# Shaping a nanobody to a sulfur carrier protein

How does a binder grip a surface that mixes oily side chains, acidic groups and exposed backbone? Burying the first is rewarding, but burying the others without a polar partner is costly. That is the problem on the molybdopterin synthase sulfur carrier subunit from Pseudomonadota. All structures and outcomes here are computational predictions, and none is measured in a binding experiment.

Target: MAKVVFTSGFARRYTGGVREFEVEAKNLRGVLKAMDALFPGLGAHLEEETTVAINGEYHETGYFQPVPPGAEVFFIPRIEGG

Starting nanobody: QVQLQESGGGLVQAGGSLRLSCTYSGQLSNTLLLGWFRQAPGKERETVATIVTRGDTTQYADAVKGRFTISRDNAKDTVYLEMNSLKPEDTAVYYCASTDRYRITALPNNWGQGTQVTVSS

A model of the two together, with the target as the first chain:
């Protein structure tokens, strides 16, 4: 199980204000697919609009990036163009 | 545990409308969302529309935006899918499903039996 966390603003926009989710996934692709299945289109928003921290370490988007059991996966909005 | 039962499927001509119903029983206290999913022959099951049980926020797949509406009537323990401007490519088995807040995977935790929607040209 991974704890998926969004910022308040992102959650208000895309998940009905729910910030935290307990997700069964082994890698980042699994997290994105699970979130997209619940909120159609959210996977693309996550790829395009956020960067990810897994247990506090920032990672470039790699679909096979491992998500260890009990990891915290935090999606943080990125500032584009400026 | 949430039990789900779909109804309202059938045969309809292209351009027509249909309303699917999904009655749920059991406590929704651990349920994050309810939704409609579909599987066409030879295709993978795909999300059609979802509704968050807290606050009734809705989401739609691009293919159905502007044509389908998900809604919920708490007094009747029912989720609806209003389908308008139906196309032959909407032909599929439609499933009602729910996802628990604490056990999220790539697929919902609980599924109904499905109801067939066939759209003829």
């Amino acid at each position: 199980m991974a704890k998926v966390v969004f910022t308040s603003g992102f959650a208000r926009r895309y998940t009905g204000g729910v910030r935290e989710f307990e997700v069964e996934a082994k890698n980042l692709r699994g997290v994105l697919k699970a979130m997209d299945a619940l909120f159609p289109g959210l996977g693309a928003h996550l790829e395009e609009e956020t960067t990810v921290a897994i247990n506090g370490e920032y990672h470039e988007t790699g679909y096979f990036q491992p998500v260890p059991p009990g990891a915290e996966v935090f999606f943080i909005p990125r500032i584009e163009g400026g | 545990q949430v039990q789900l039962q779909e109804s309202g499927g059938g045969l309809v001509q292209a351009g027509g409308s249909l309303r699917l119903s999904c009655t749920y029983s059991g406590q929704l206290s651990n349920t994050l969302l309810l939704g409609w999913f579909r599987q066409a022959p030879g295709k993978e099951r795909e999300t059609v529309a979802t509704i968050v049980t807290r606050g009734d926020t809705t989401q739609y797949a691009d293919a159905v935006k502007g044509r389908f509406t998900i809604s919920r009537d708490n007094a009747k323990d029912t989720v609806y899918l209003e389908m308008n401007s139906l196309k032959p490519e909407d032909t599929a088995v439609y499933y009602c499903a729910s996802t628990d807040r604490y056990r999220i995977t790539a697929l919902p935790n609980n599924w109904g039996q499905g109801t067939q929607v066939t759209v003829s040209s």

Numbering runs sequentially along each chain, with no antibody scheme. Swaps are always in the nanobody, and each design is built on and compared with the best so far, called the working design.

At the outset, the binder's CDR1 loop touches target Val18, Phe21 and Leu38, while CDR2 meets target Gly16, Leu38 and Phe39. CDR3 runs along the target strand around Glu22, and framework Thr47 hydrogen-bonds to the backbone of target Ala37.

## 1. Positions 32, 33 and 101

Problem: What follows from p.Leu32Asn and p.Leu33Phe in CDR1, with p.Arg101Lys in CDR3?

Solution: The design ranks far worse, with no reliable pose. In the starting nanobody, Leu32 lies against target Val18 and Phe21, and Leu33 against target Leu38. A polar amide and a bulky ring may suit these oily neighbors poorly, though no swap is tested alone.

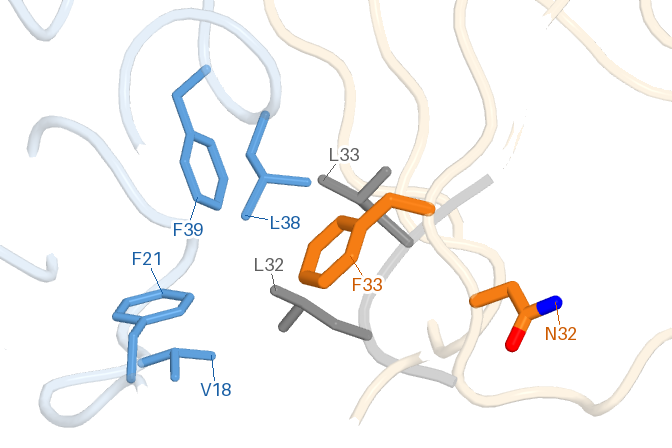
The swaps p.Leu33Phe and p.Leu32Asn near target Val18, Phe21 and Leu38, with old side chains gray, new ones orange and target residues blue. Throughout, dashed lines are the polar contacts of just the one model drawn; the text follows the consensus of the predictions, so the two can differ.

## 2. Positions 101, 102 and 105

Problem: How does CDR3 respond to p.Arg101Pro, p.Tyr102Ala and p.Thr105Gly?

Solution: The calculation strongly disfavors them and cannot place the binder with confidence. The swaps remove side chains that rest on target Glu22 (from Tyr102) and Glu24 (from Thr105). Proline and glycine may also reshape the loop.

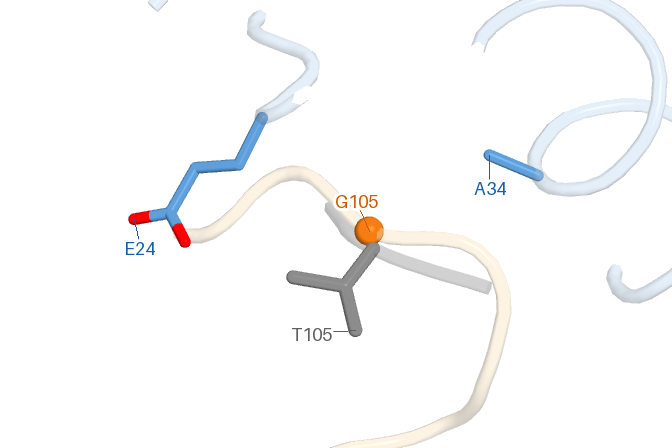
The swap p.Thr105Gly, laid onto the earlier pose, near target Glu24 and Ala34.

## 3. Positions 52, 101 and 104

Problem: What happens with p.Val52Gln in CDR2, plus p.Arg101His and p.Ile104Asn in CDR3?

Solution: This design scores far below the start, and its pose is uncertain. Binder Val52 normally touches target Phe39, and Ile104 nestles among target Phe21, Val23 and Leu38. Amides at both positions plausibly forfeit that hydrophobic packing.

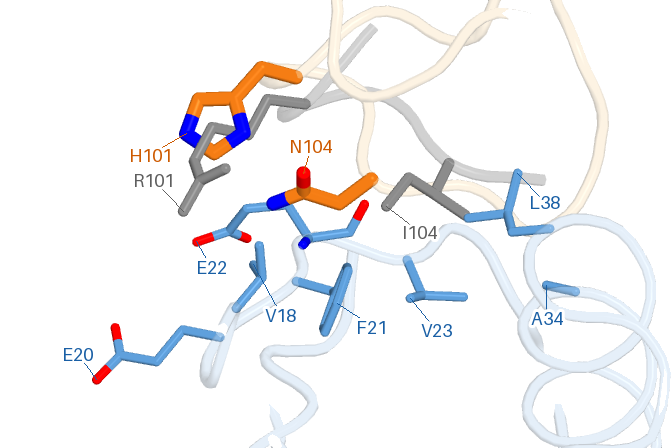
The swaps p.Ile104Asn and p.Arg101His, laid onto the earlier pose, near target Glu20, Phe21, Val23 and Leu38.

## 4. Positions 33, 59 and 105

Problem: Take one swap per loop: p.Leu33Val, p.Gln59Phe and p.Thr105Arg. Which way does the ranking move?

Solution: The design ranks better and becomes the working design. Val33 keeps the contact with target Leu38. Where Gln59 meets only target Phe39, the phenylalanine ring also covers target Tyr14 and Thr15. Arg105 adds a salt bridge to target Glu24, and binder Arg103 gains a backbone hydrogen bond with target Glu22. Broader packing and charge pairing are both plausible contributors.

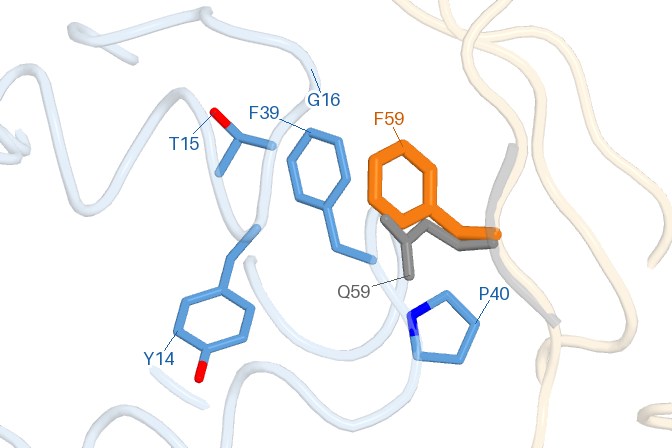
The swap p.Gln59Phe beside target Tyr14, Thr15 and Phe39.

## 5. Positions 59, 102 and 105

Problem: What if p.Phe59Gln and p.Arg105Thr restore two original residues, alongside p.Tyr102Val?

Solution: The combination is computed to be unfavorable. Gln59 retreats to target Phe39 alone, and Thr105 only grazes target Glu24, with no salt bridge. Val102 does settle against target Glu22. The result suggests that the ring, the charge or both matter.

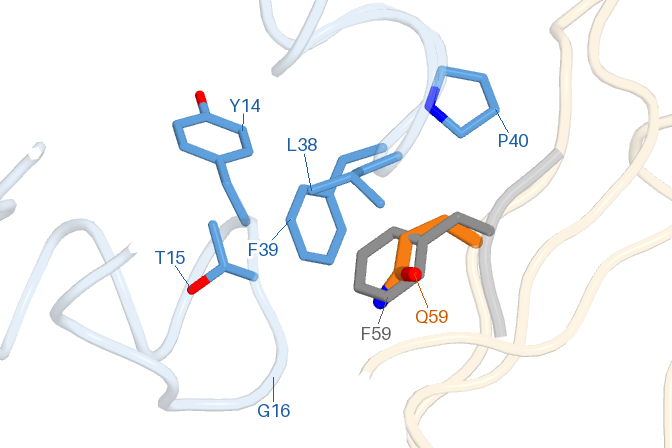
The swap p.Phe59Gln beside target Tyr14, Thr15 and Phe39.

## 6. Positions 33, 57 and 102

Problem: How does the working design fare with p.Val33Phe, p.Thr57Ser and p.Tyr102Val?

Solution: It ranks far worse. Phe33 still touches target Leu38, but binder Thr99 no longer does, and Arg103 loses its backbone bond to target Glu22. Ser57 hardly reaches target Gly16, where threonine packs, and Val102 makes no lasting contact. The ring at 33 may be crowding its neighbors.

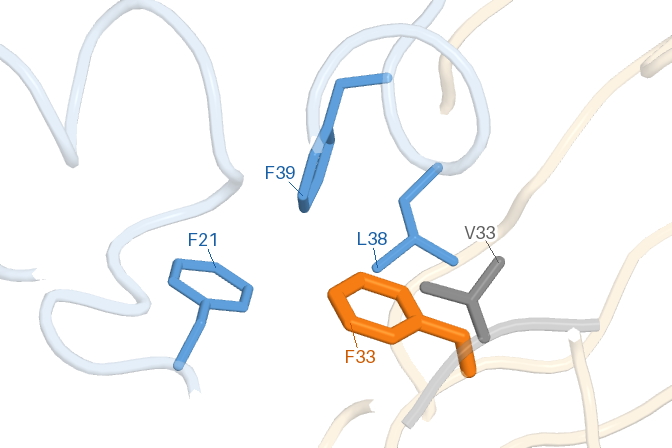
The swap p.Val33Phe near target Phe21, Leu38 and Phe39.

## 7. Positions 50, 59 and 104

Problem: What comes of p.Thr50Asp and p.Phe59His in CDR2, with p.Ile104Leu in CDR3?

Solution: These swaps are predicted to be very harmful, leaving no dependable pose. Binder Thr50 hydrogen-bonds to the backbone of target Leu38 and packs on that residue, a double role that charged aspartate probably cannot fill. Histidine makes the ring over target Phe39 more polar, and leucine shifts the branch point beside target Val23.

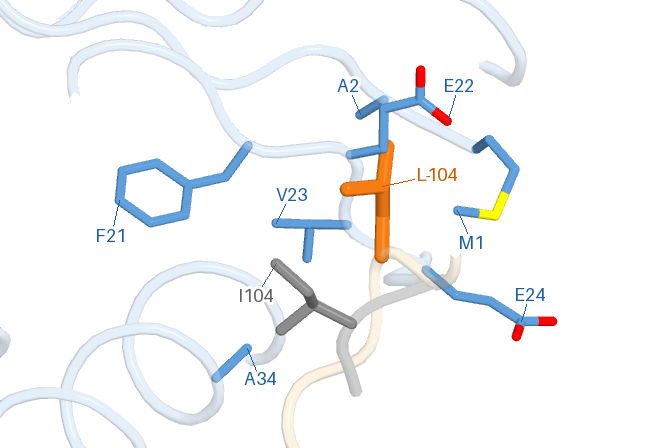
The swap p.Ile104Leu, laid onto the earlier pose, near target Phe21, Glu22, Val23 and Glu24.

## 8. Positions 50, 54 and 59

Problem: Keeping to CDR2, what do p.Thr50Ile, p.Arg54Trp and p.Phe59Gly do?

Solution: The design scores far below the working design, without a convincing pose. Isoleucine has no hydroxyl for the backbone of target Leu38, and glycine leaves nothing to cover target Tyr14, Thr15 and Phe39. Either loss could be responsible, whereas binder Arg54 has no stable contact to lose.

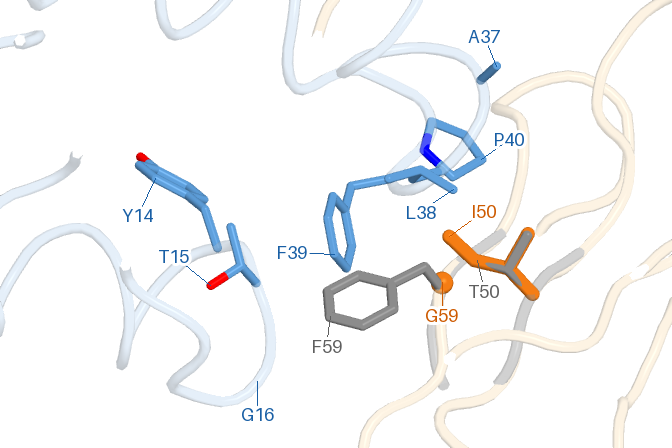
The swaps p.Phe59Gly and p.Thr50Ile, laid onto the earlier pose, near target Tyr14, Leu38 and Phe39.

## 9. Positions 54, 59 and 99

Problem: Where do p.Arg54Asp and p.Phe59Gln in CDR2, with p.Thr99Ile in CDR3, leave us?

Solution: The calculation heavily disfavors them, and no clear binding arrangement emerges. The ring over target Phe39 is removed, but Gln59 holds a pose in design 5. That suggests a further cost from reversing the charge at 54 or altering Thr99, which touches target Leu38.

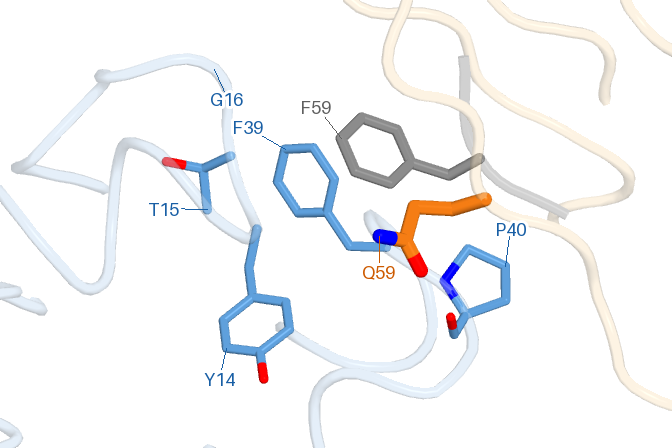
The swap p.Phe59Gln near target Tyr14, Thr15 and Phe39.

## 10. Positions 33, 59 and 106

Problem: What is the net effect of p.Val33Ala, p.Phe59Tyr and p.Ala106Asn?

Solution: The design ranks worse. Tyr59 keeps the ring's packing and adds hydrogen bonds to the backbone of target Tyr14 and Gly16, while Asn106 gains target Lys33. However, Ala33 scarcely reaches target Leu38, and binder Arg103 loses target Met1 and its backbone bond with Glu22. New hydrogen bonds evidently do not guarantee a better prediction.

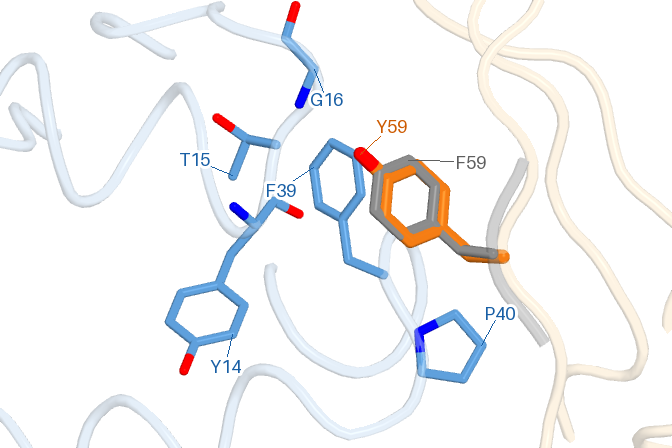
The swap p.Phe59Tyr beside target Tyr14, Gly16 and Phe39.

## 11. Positions 32, 33 and 104

Problem: Two side chains shrink and one grows in p.Leu32Val, p.Val33Tyr and p.Ile104Val. What results?

Solution: The trio is computed to be highly unfavorable, with no trustworthy pose. Val32 may fall short of target Val18 and Phe21, and Val104 offers less surface to target Phe21. Tyr33 again puts a ring at the position facing target Leu38, as in designs 1 and 6. Blame cannot be assigned to any one swap.

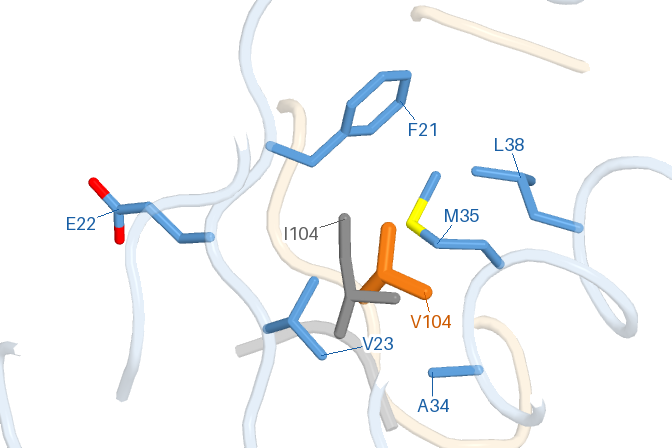
The swap p.Ile104Val near target Phe21, Val23 and Leu38.

## 12. Positions 59, 99 and 103

Problem: How do p.Phe59Leu, p.Thr99Ser and p.Arg103Pro compare with the working design?

Solution: Together they are predicted to be harmless, ranking about level, and are not carried forward. Pro103 gives up arginine's contact with target Met1, backbone bond with Glu22 and salt bridge with Glu24. Ser99 stays on target Leu38. The pose shifts: Leu59 trades target Tyr14 and Thr15 for Pro40, while binder Leu32 gains target Phe39 and Ala106 gains target Ala34. This repacking may offset the losses.

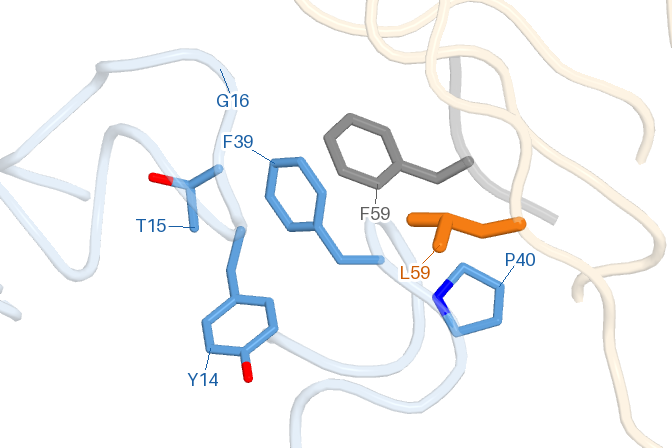
The swap p.Phe59Leu beside target Tyr14, Phe39 and Pro40.

## 13. Positions 32, 50 and 104

Problem: What does the calculation make of p.Leu32Pro, p.Thr50Val and p.Ile104Asp?

Solution: It ranks them far worse and finds no credible pose. Valine mimics the shape of Thr50 but cannot offer a hydroxyl to target Leu38. Aspartate would put a negative charge among target Phe21, Val23 and Leu38, close to acidic Glu22 and Glu24. Proline may also distort CDR1 where it meets target Phe21.

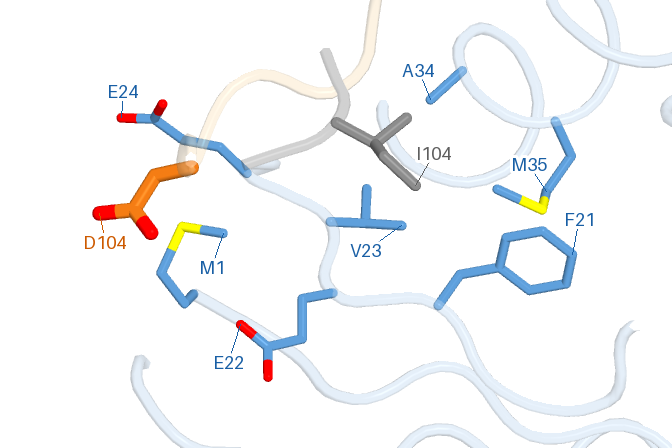
The swap p.Ile104Asp, laid onto the earlier pose, near target Phe21, Glu22, Val23 and Glu24.

## 14. Positions 52, 99 and 104

Problem: What follows from p.Val52Leu in CDR2, with p.Thr99Tyr and p.Ile104Val in CDR3?

Solution: The calculation favors this design, making it the new working design. Leu52 rests on target Phe39, which valine only brushes in the previous working design, and Tyr99 takes over the contact with target Leu38. Val104 lets go of target Phe21 but retains Val23, Leu38 and the backbone bonds with Glu22 and Glu24. Binder Leu32 loses target Val18, Phe59 loses target Tyr14, and Arg103 loses its backbone bond. Larger side chains at 52 and 99 may compensate, and valine at 104 is clearly tolerated in this company.

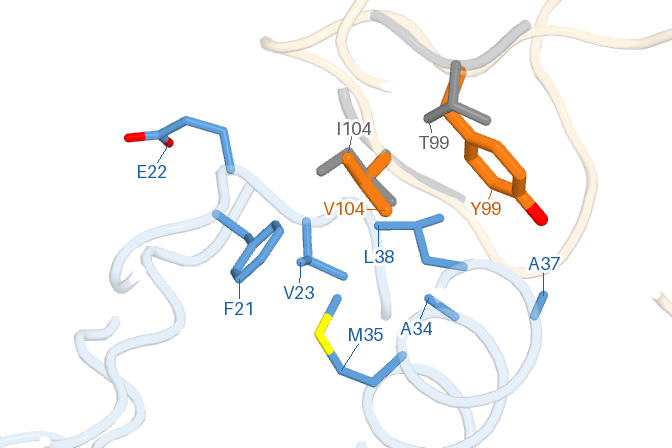
The swaps p.Ile104Val and p.Thr99Tyr near target Phe21, Val23, Ala37 and Leu38.

## 15. Positions 53, 55 and 108

Problem: What do p.Thr53Val and p.Gly55Ser in CDR2, with p.Pro108Gly in CDR3, bring?

Solution: The design scores above the working design and replaces it. None of these positions touches the target steadily, before or after, so their own contacts do not explain the gain. Elsewhere, binder Thr50 gains packing on target Leu38, Leu52 on target Val18, and Tyr99 on target Ala37. The loops may be settling differently.

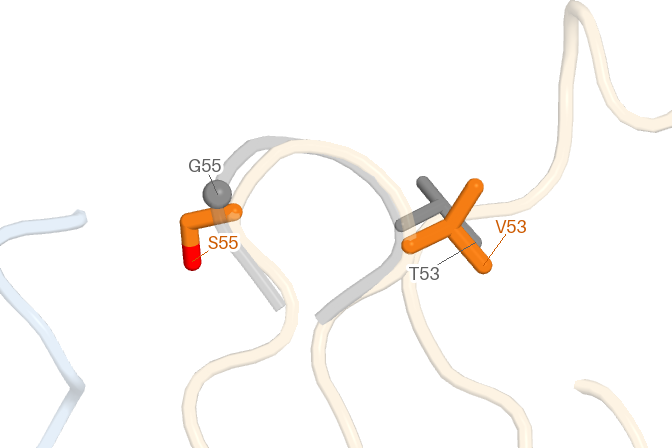
The swaps p.Thr53Val and p.Gly55Ser, with no target residue close enough to draw.

## 16. Positions 52, 102 and 105

Problem: Charges move around in p.Leu52Arg, p.Tyr102Asp and p.Arg105Leu. With what effect?

Solution: The change is predicted to be severely harmful, and the pose becomes uncertain. Arginine brings charge to a position facing oily target Val18 and Phe39, aspartate may repel target Glu22, and leucine cannot form the salt bridge with target Glu24. Each is a plausible mismatch.

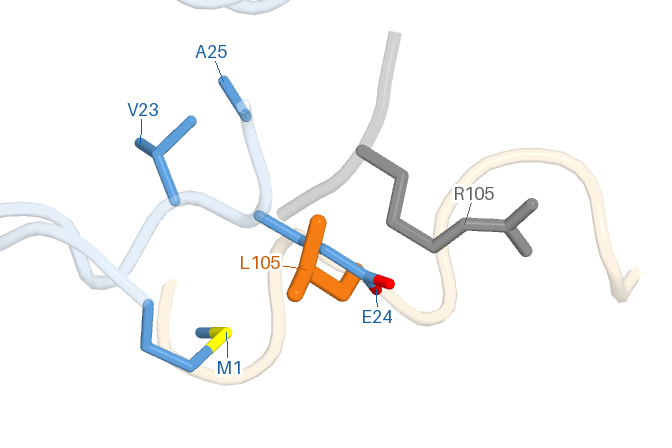
The swap p.Arg105Leu, laid onto the earlier pose, near target Met1 and Glu24.

## 17. Positions 59, 104 and 105

Problem: Consider p.Phe59Leu, p.Val104Ile and p.Arg105Thr, all residues seen before. How do they rank together?

Solution: They rank far worse. Ile104 regains packing on target Phe21 and Glu22, but Leu59 loses target Thr15 and Thr105 touches target Glu24 without a salt bridge. Binder Leu52 also leaves target Val18, and Ala106 leaves target Ala34. Since Leu59 and Ile104 coexist with Arg105 in design 12 at no net cost, the missing charge is a suspect, although the backgrounds differ.

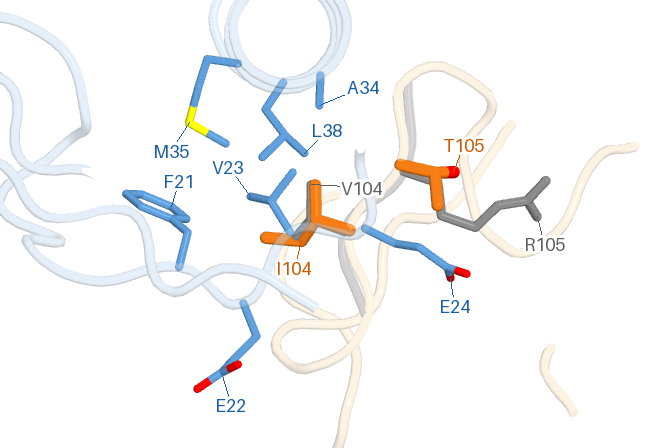
The swaps p.Val104Ile and p.Arg105Thr near target Phe21, Val23 and Glu24.

## 18. Positions 50, 104 and 106

Problem: What happens with p.Thr50Trp in CDR2, plus p.Val104Asn and p.Ala106Ile in CDR3?

Solution: The calculation strongly disfavors the design and yields no reliable pose. Tryptophan replaces the small hydroxyl-bearing side chain at target Leu38, and asparagine sets a polar group against target Val23 and Leu38. Isoleucine may crowd target Lys33 and Ala34, where alanine fits.

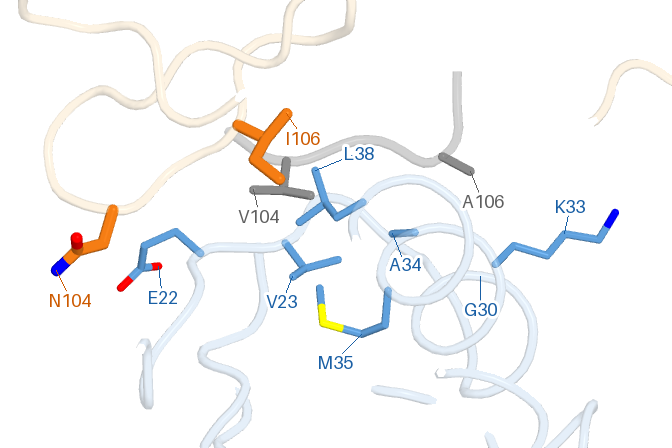
The swaps p.Val104Asn and p.Ala106Ile, laid onto the earlier pose, near target Val23, Lys33, Ala34 and Leu38.

## What the target wants

Design 15 is the best overall, carrying the swaps from designs 4, 14 and 15. It ranks far better than the start, and its interface is predicted with confidence.

Final nanobody: QVQLQESGGGLVQAGGSLRLSCTYSGQLSNTLVLGWFRQAPGKERETVATILVRSDTTFYADAVKGRFTISRDNAKDTVYLEMNSLKPEDTAVYYCASYDRYRVRALGNNWGQGTQVTVSS

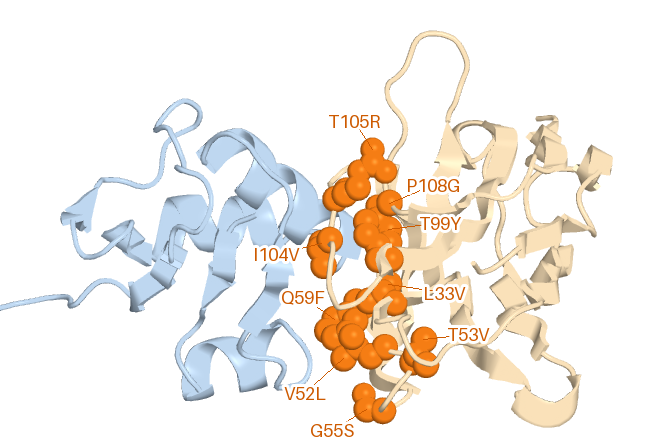
The final complex, with the target pale blue, the binder pale orange and side chains that differ from the start as orange spheres.

Because swaps come in groups, preferences at single positions remain inferences. The predictions favor hydrophobic cover for target Leu38, supplied by binder Val33, Tyr99 and Val104, and for target Phe39, supplied by Leu52 and Phe59. Binder Leu32 covers target Phe21, and small Ala106 fits against target Lys33 and Ala34.

They also favor specific polar partners: binder Thr47 and Thr50 for the backbone of target Ala37 and Leu38, the main chain of binder 104 for target Glu22 and Glu24, and positively charged Arg105 for target Glu24.

The designs that fare poorly in the predictions suggest what to avoid: replacing Thr50 or Leu32, an aromatic ring at 33, polar or charged side chains at 52 and 104, and giving up the arginine at 105.